Mutations in a nanobody designed against a DUF1905 domain-containing protein

Target sequence, from the DUF1905 domain-containing protein: MVTFSTTLLQLGNNVGIEVPEDIVLGFGVGKRVPVIVTIAGYSYPSTTAVMGGKFLLPLAKEHREASGVSGGETHEVTLTHDTSSRETPVPDDLAEALGTAGVREVFDGLAPSKRKEHVWQVESAKAEATRERRIAKIVDSLG

Starting nanobody sequence: EVQLVESGGGLVQAGGSLRLSCVASGITLKDKALAWYRQPPGNERDWVATILEDFINYADSVKGRFTVSRDNAKNTLYLQMNSLEPEDTATYYCWDQDHDIWGQGTLVTVSS

The two are predicted to dock like this:
């Protein structure tokens, strides 16, 4: 968990928390870091995003109202890496294919980001034939 | 298969307008951090605008002339470009930073 002070950015009708690059990359999970943001005693989940060469966390109106903060104010912000959503449920058809091919343990041993990428590839397929082909490709890559 | 496909580019006179589209397949654009970038001929790719939910930010060079919007029902990201200038000439790309994927680009040429 990391704590820093920053002035909340007023960007038109929106407010953002700029996160220094070294803090974002220091979590070791890339540029889209899921975090629990704590500000003014209020906590909410968010994910860092790149905007014009900066890393930002949106501070939506509901969170501004709940915390009592406004753009232009300086606040201490605490970020905790949100590992509660890093577990990626494996779809039943992918799980069956991994089990049939005897590679489920190999799949479970992959880095979390790699498992997430594989599951995303399967779940993003719109056509059944595309989904089946991607499942087969994943299974083949692990055998 | 995940794809982003830009369209709507073309030749336009200075002062004119164009609307670019970026249609996604294989992913939903809802809740994604999406951006428009442009690459002028012979130059590096420059940031134009980013949208995340209702949070939108623009490069200073396009503020007031360009507007980003998203139609979740059509799974499409738009860039409305008004008051175009020759320096807006570039290949325009959409980017989904959640999946780190780019479209193929659409060329905009603004003649003086």
């Amino acid at each position: 968990m990391v704590t820093f002070s920053t002035t909340l950015l007023q960007l038109g009708n929106n407010v953002g928390i700029e996160v220094p690059e070294d803090i974002v990359l220091g979590f070791g999970v890339g540029k889209r870091v899921p975090v629990i943001v704590t500000i003014a005693g209020y906590s909410y989940p968010s994910t860092t995003a790149v905007m014009g060469g900066k890393f930002l966390l949106p501070l939506a109106k509901e969170h501004r109202e709940a915390s009592g903060v406004s753009g232009g104010e300086t606040h201490e912000v605490t970020l905790t890496h949100d590992t509660s959503s890093r577990e990626t449920p494996v779809p039943d058809d992918l799980a069956e294919a991994l089990g049939t091919a005897g590679v489920r343990e190999v799949f479970d041993g992959l880095a979390p980001s790699k498992r997430k990428e594989h599951v995303w590839q399967v779940e993003s397929a719109k056509a059944e034939a595309t989904r089946e082909r991607r499942i087969a490709k994943i299974v083949d890559s692990l055998g | 298969e995940v794809q982003l496909v830009e369209s709507g580019g073309g030749l336009v006179q200075a002062g004119g307008s164009l609307r670019l589209s970026c249609v996604a397949s294989g992913i939903t654009l809802k809740d994604k951090a999406l951006a428009w970038y442009r690459q002028p001929p012979g130059n590096e790719r420059d940031w134009v605008a980013t949208i995340l939910e209702d949070f939108i930010n623009y490069a200073d060079s396009v503020k007031g002339r360009f507007t980003v919007s998203r139609d979740n029902a059509k799974n499409t990201l738009y860039l409305q470009m008004n008051s175009l200038e020759p320096e807006d000439t570039a290949t325009y790309y959409c980017w989904d930073q959640d999946h780190d994927i780019w479209g193929q680009g659409t060329l905009v040429t603004v003649s003086s």

The site on the target comprised strand residues L11, N14, V15, G16, T47, A49, V50, M51, L56, L57 and P58, together with loop residues R32 and G52. Residues are numbered sequentially along each chain, not by an antibody scheme. All structures and binding effects described here were computed, and none was measured.

In the starting binder, CDR2 residue F55 lay against target L11, N14, G16, M51 and L56. In the same loop, T50 and N57 touched target M51, L52 met target P58, and D54 made a backbone hydrogen bond to target N14. Framework W47 rested on target M51 and G52. In CDR3, Q97 contacted target R32, A49 and V50, hydrogen-bonding to the V50 backbone, while D98 formed a salt bridge with target R32. Each mutant was built on and compared with the best design so far, called the incumbent.

The F55L mutant was predicted to bind more strongly than the starting design and became the incumbent. The CDR2 leucine touched the same target residues as the phenylalanine had: L11, N14, G16, M51 and L56. The binder shifted, however, bringing its E53 against target P58. A smaller, branched side chain may have let the loop settle more comfortably on this largely nonpolar patch.

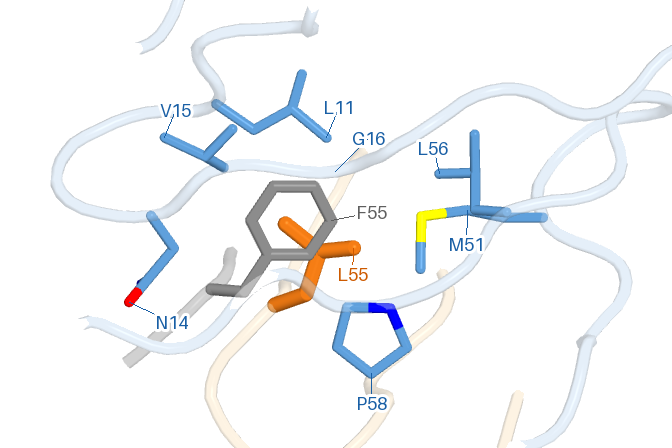
F55L beside target L11, N14, M51 and L56, with the old side chain in gray, the new one in orange and target residues in blue. Each close-up shows one of several predicted models, with close polar atoms joined by dashes; the text follows the consensus of the predictions, so the two can differ.

For L55Y, the prediction was reduced binding, and leucine was retained. The tyrosine kept target N14, reached P58 and hydrogen-bonded to the backbone of L59 and A60, but it left L11, G16, M51 and L56. As the binder moved, its E53, N57 and Q97 lost target P58, L11 and A49, respectively. The new hydrogen bonds apparently did not make up for the lost nonpolar packing.

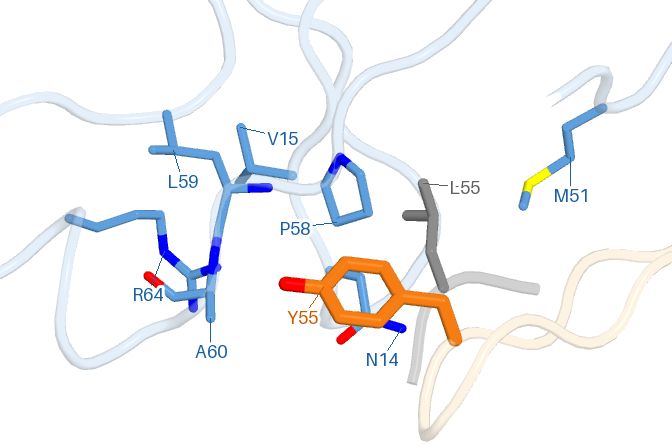
L55Y with target N14, P58, L59 and A60.

As for A33V in CDR1, the modelled binder ended up binding better, and the mutation was carried forward. Alanine had only grazed target R32 and A49, whereas valine sat against both, plausibly filling a small gap with its extra methyl groups. In the adjusted pose, binder N57 gained a hydrogen bond to the target M51 backbone, although binder W47 left M51 and binder Q97 left target R32 and A49.

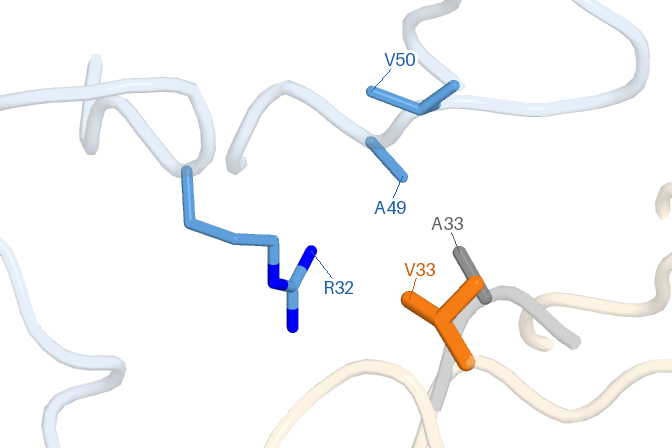
A33V with target R32, A49 and V50.

The reversion L55F gave a large predicted loss of affinity and was discarded. In the incumbent, leucine now spanned target L11, N14, V15, G16, M51, L56 and P58. Phenylalanine kept all of these except G16, but the binder was displaced: its E53 lost target P58, and its N57 lost both target L11 and the hydrogen bond to M51. The cost of the ring thus seemed to fall largely on neighboring residues.

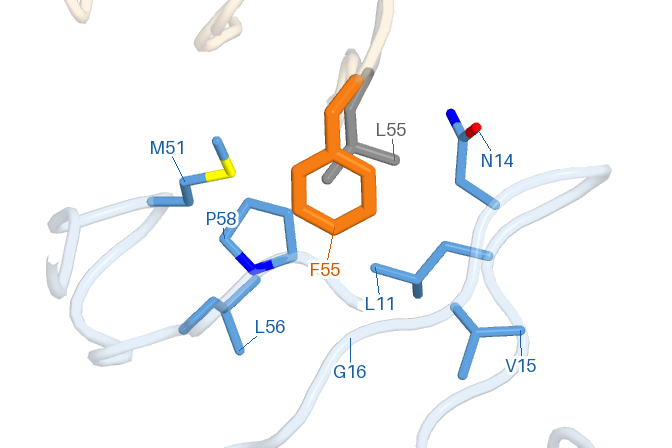
L55F among target L11, V15, G16, M51 and P58, with the old binder laid onto the new pose.

When N57T, Q97I and D98Q were applied together, predicted binding weakened sharply, and the incumbent stood. The original residues had supplied hydrogen bonds to the backbone of target M51 and V50 and the salt bridge to target R32. Isoleucine has no side-chain hydrogen-bonding group and glutamine has no charge, so lost polar pairing was a plausible cause. The mutant could not be placed reliably on the target, however, and no single mutation could be blamed.

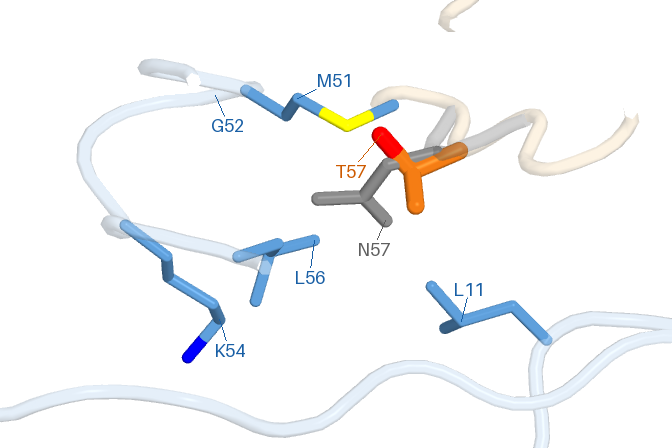
N57T near target L11, M51 and G52, with the mutant laid onto the earlier design's pose.

Swapping in N57V alone produced a weaker predicted binder, which was not kept. The CDR2 asparagine had touched target L11 and hydrogen-bonded to the M51 backbone, while valine, in a shifted pose, simply leaned on M51. In this background, the nonpolar contact appeared to be an insufficient replacement.

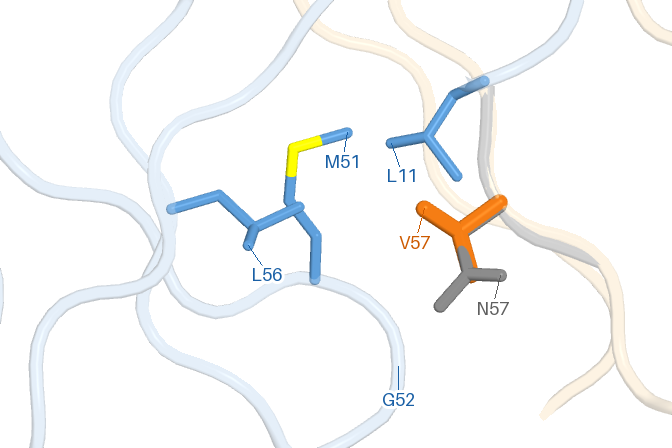
N57V near target L11, M51 and L56, with the old binder superposed on the new pose.

The T28S mutant was predicted to bind about as strongly as the incumbent and was not adopted. The CDR1 threonine had made no consistent contact. Serine touched target W120, and binder I27 met target E117, but these contacts lay outside the main site and seemed to add little.

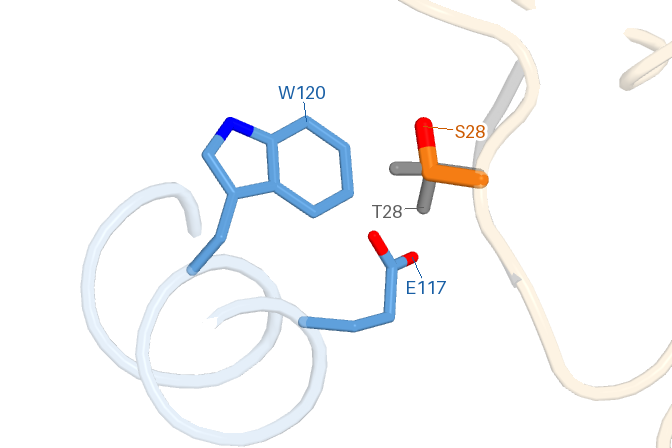
T28S near target E117 and W120, with the old binder laid onto the new pose.

For H99N in CDR3, the prediction was essentially no effect on binding, so the incumbent remained. Neither histidine nor asparagine engaged the target persistently, which was consistent with a tolerant position.

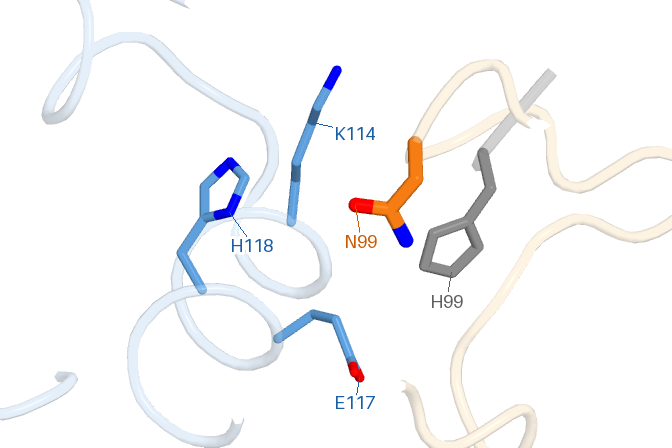
H99N with target K114, E117 and H118.

With I56A, N57V and H99N combined, the modelled binder ended up binding better, and all three mutations entered the incumbent. Binder I56 had brushed target L11 and M51, and alanine brushed only L11. Valine at 57 again traded target L11 and the hydrogen bond for packing on M51, while position 99 stayed unengaged. Elsewhere, binder D31 gained a backbone hydrogen bond to target R32, and binder V33 and Q97 stopped packing against target A49 and V50, respectively.

On their own, N57V had been unfavorable and H99N neutral. Trimming position 56 may have helped the loop accommodate valine, but I56A was never examined alone, so the gain could be assigned only to the combination.

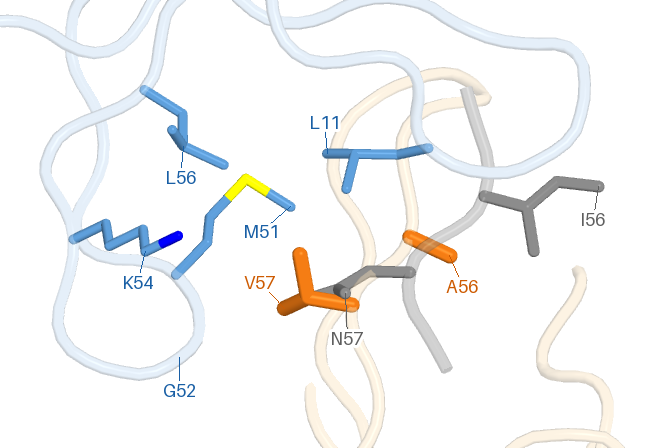
N57V and I56A with target L11, M51, G52 and L56.

The CDR2 mutant carrying L52D, L55F and V57Y showed a large predicted loss of affinity and was set aside. No dependable pose emerged, leaving its contacts unknown. All three original side chains had touched target M51, and both leucines had also touched P58. Placing a charge and two aromatic rings in this aliphatic cluster probably disrupted its fit, although their effects could not be separated.

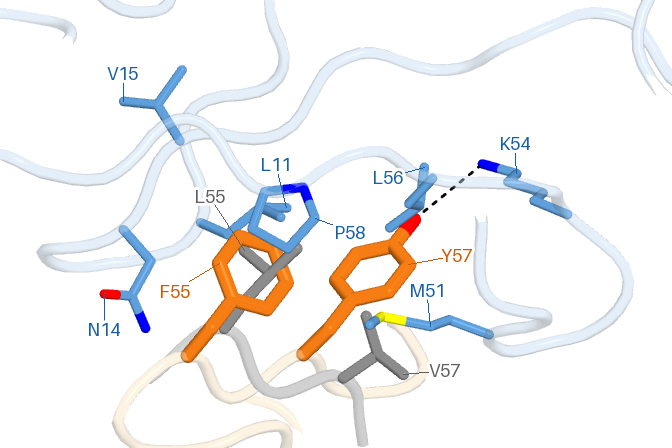
L55F and V57Y with target L11, N14, M51, L56 and P58.

When L52S was applied, computed binding weakened greatly, and leucine was kept. It had bridged target M51 and P58, whereas serine reached only M51. The binder shifted and its V33 regained target A49, without offsetting the loss. A short polar side chain seemed unable to cover the nonpolar surface between the methionine and the proline.

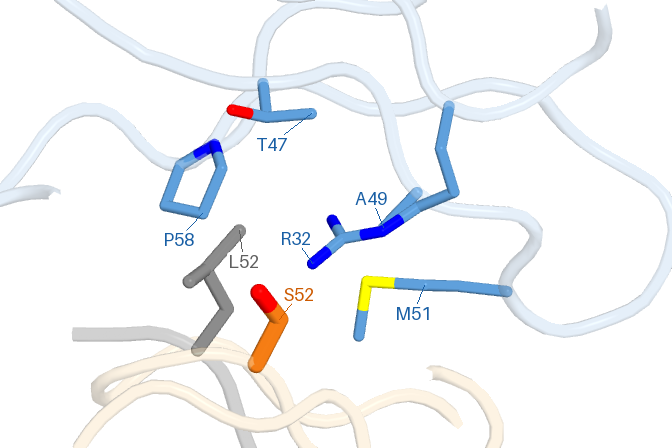
L52S with target A49, M51 and P58.

Swapping in V57F yielded a much weaker predicted binder, leaving the incumbent in place. Phenylalanine added target L11 to valine's contact with M51. In the altered pose, binder V33 reached target A49, and binder W95 and Q97 packed against target V50. In exchange, binder D31 lost its hydrogen bond to target R32, and binder L52 and E53 lost target M51 and P58, respectively. The ring may have levered the binder into a poorer arrangement despite the added contacts.

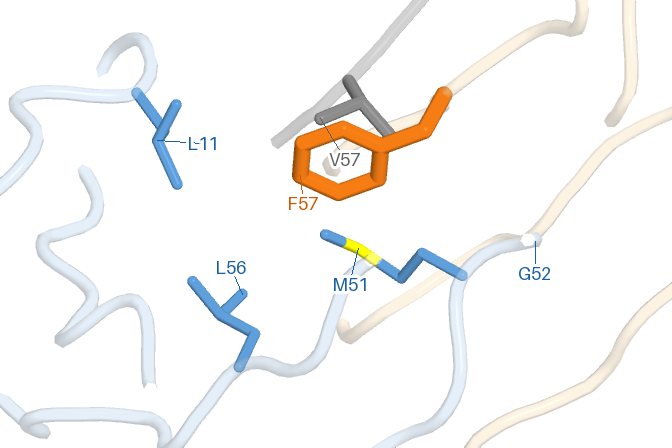
V57F with target L11, M51, G52 and L56.

The V33W mutant was predicted to bind far less strongly than the incumbent and was dropped. Valine had rested against target R32, but the tryptophan mutant had no well-defined placement from which to read contacts. Given the earlier gain from alanine to valine, the space here probably admitted a modest increase in size but not an indole ring.

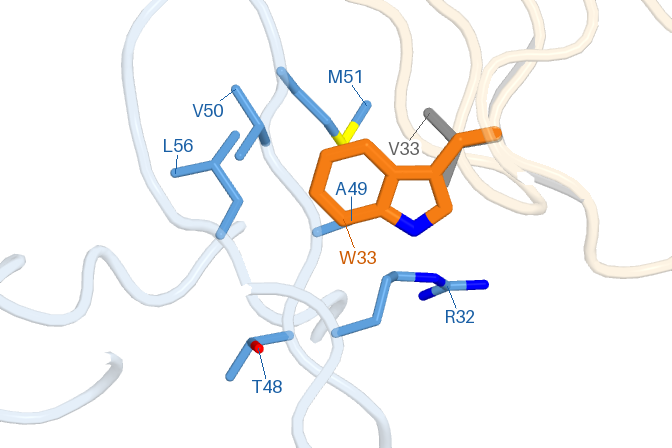
V33W near target R32, A49 and V50, with the mutant superposed on the earlier design's pose.

For K30E, V33A and L55F together, the prediction was greatly reduced binding, and none was carried forward. Position 30 went from no regular contact to a glancing one with target S113. Alanine at 33 still met target R32, and phenylalanine at 55 kept all of leucine's partners. Binder D31, W47 and Q97 gained target S113, M51 and R32, respectively, while binder E53 lost target P58 and binder D54 lost its hydrogen bond to target N14. These exchanges did not readily explain so large a decline, although the mutant did undo two previously favorable mutations.

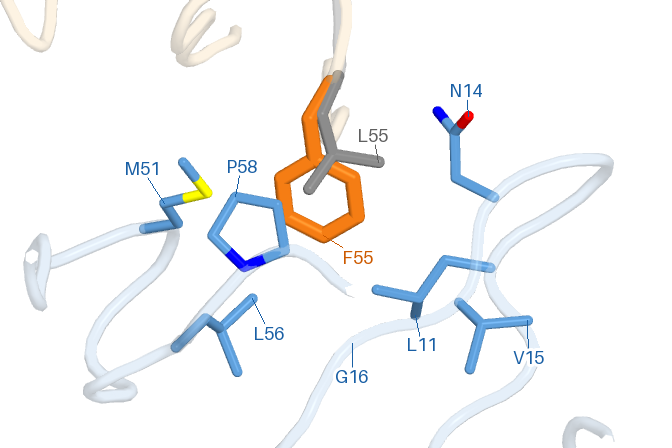
L55F among target L11, N14, M51, L56 and P58, with the old binder superposed on the new pose.

As for T28Y, the modelled binder ended up binding about as well as before, and threonine stayed. Neither side chain held a lasting contact with the target. Together with T28S, this suggested that size mattered little at this CDR1 position.

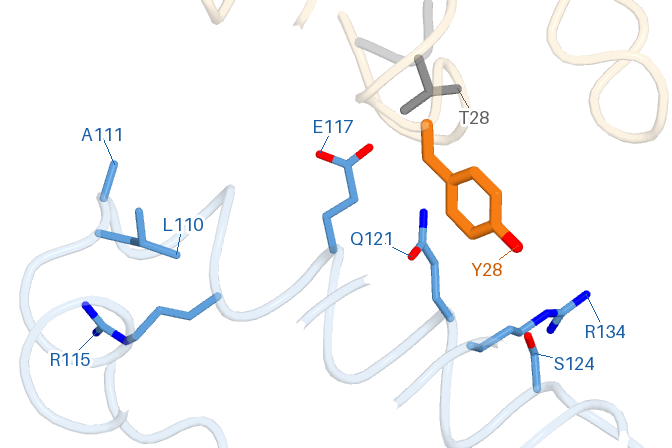
T28Y with target R115, E117 and Q121.

Combining I51L, L52T and L55V in CDR2 brought a large predicted loss of affinity, and the incumbent was unchanged. Binder position 51 lost its faint contact with target M51, threonine at 52 kept only target P58, and valine at 55 kept only target N14. The repositioned binder gained contacts from V33 to target A49 and from W47 to target M51, plus a hydrogen bond from T50 to the target V50 backbone. It lost the D31 hydrogen bond to target R32 and the E53 contact with target P58. The shorter side chains probably lacked the reach to cover the nonpolar patch, though no mutation was isolated.

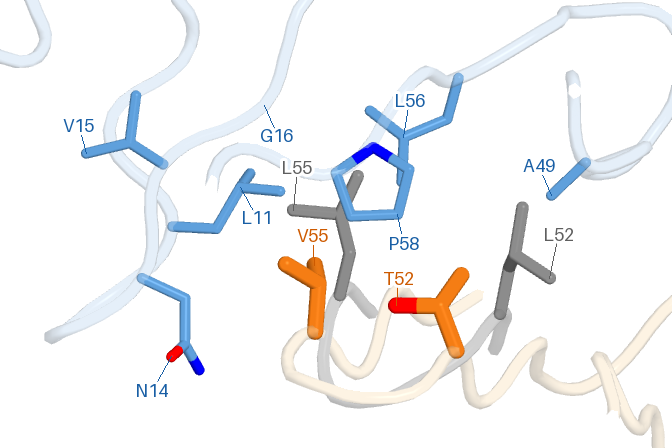
L55V and L52T with target L11, N14, L56 and P58.

When L55W was applied, predicted binding weakened markedly, and leucine again remained. Tryptophan retained leucine's target partners except V15, and binder V33, W47 and Q97 gained packing on target A49, M51 and V50, respectively. However, binder D31 and D54 lost their backbone hydrogen bonds to target R32 and N14, and binder E53 left target P58. Like the other aromatic residues at 55, tryptophan appeared to fit only at the expense of surrounding interactions.

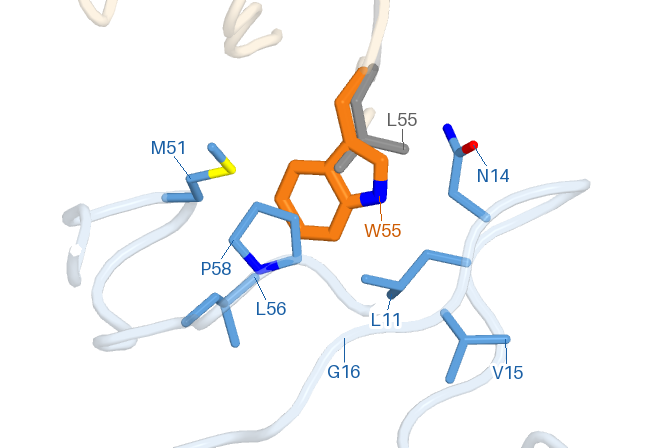
L55W among target L11, N14, V15, M51 and P58, with the old binder laid onto the new pose.

The best design overall carried A33V, F55L, I56A, N57V and H99N. It was predicted to bind far better than the starting nanobody, and its interface was modelled with confidence.

Final nanobody sequence: EVQLVESGGGLVQAGGSLRLSCVASGITLKDKVLAWYRQPPGNERDWVATILEDLAVYADSVKGRFTVSRDNAKNTLYLQMNSLEPEDTATYYCWDQDNDIWGQGTLVTVSS

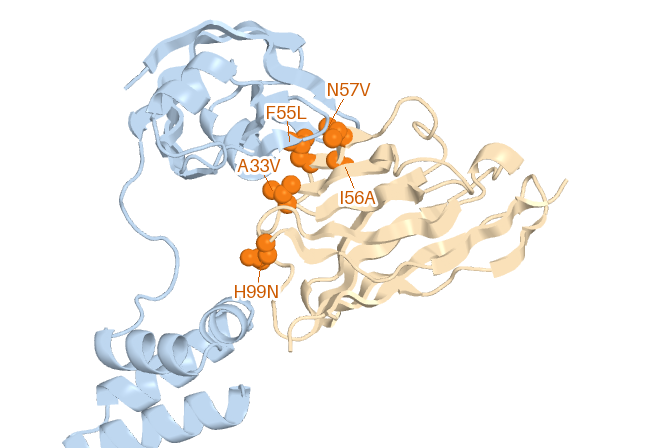
The whole final complex, with the target in pale blue, the binder in pale orange and side chains that differ from the start as orange spheres.

Taken together, the predictions favored a binder that covered the target's nonpolar strand surface with medium-sized aliphatic side chains from CDR2. Leucine was preferred at binder position 55, where it spanned target L11, N14, V15, G16, M51, L56 and P58, and at 52, where it bridged target M51 and P58. Valine suited binder position 33, against target R32, and also position 57, against target M51, though the latter was favored only alongside I56A and H99N. Binder W47, T50 and E53 completed the packing. Around this core lay hydrogen bonds from binder D31, D54 and Q97 to target R32, N14 and V50, respectively, and the salt bridge from binder D98 to target R32, whose individual contributions were not established.

The predictions disfavored aromatic rings at binder positions 33, 55 and 57 and a small polar residue at 52. They also disfavored the combinations that shortened 52 and 55 together or replaced the polar residues at 57, 97 and 98 at once, while single changes at 28 and 99 made little difference. Added bulk often created new contacts while breaking existing ones, and the computed preference was for side chains just large enough to fill the site with the surrounding backbone hydrogen bonds intact.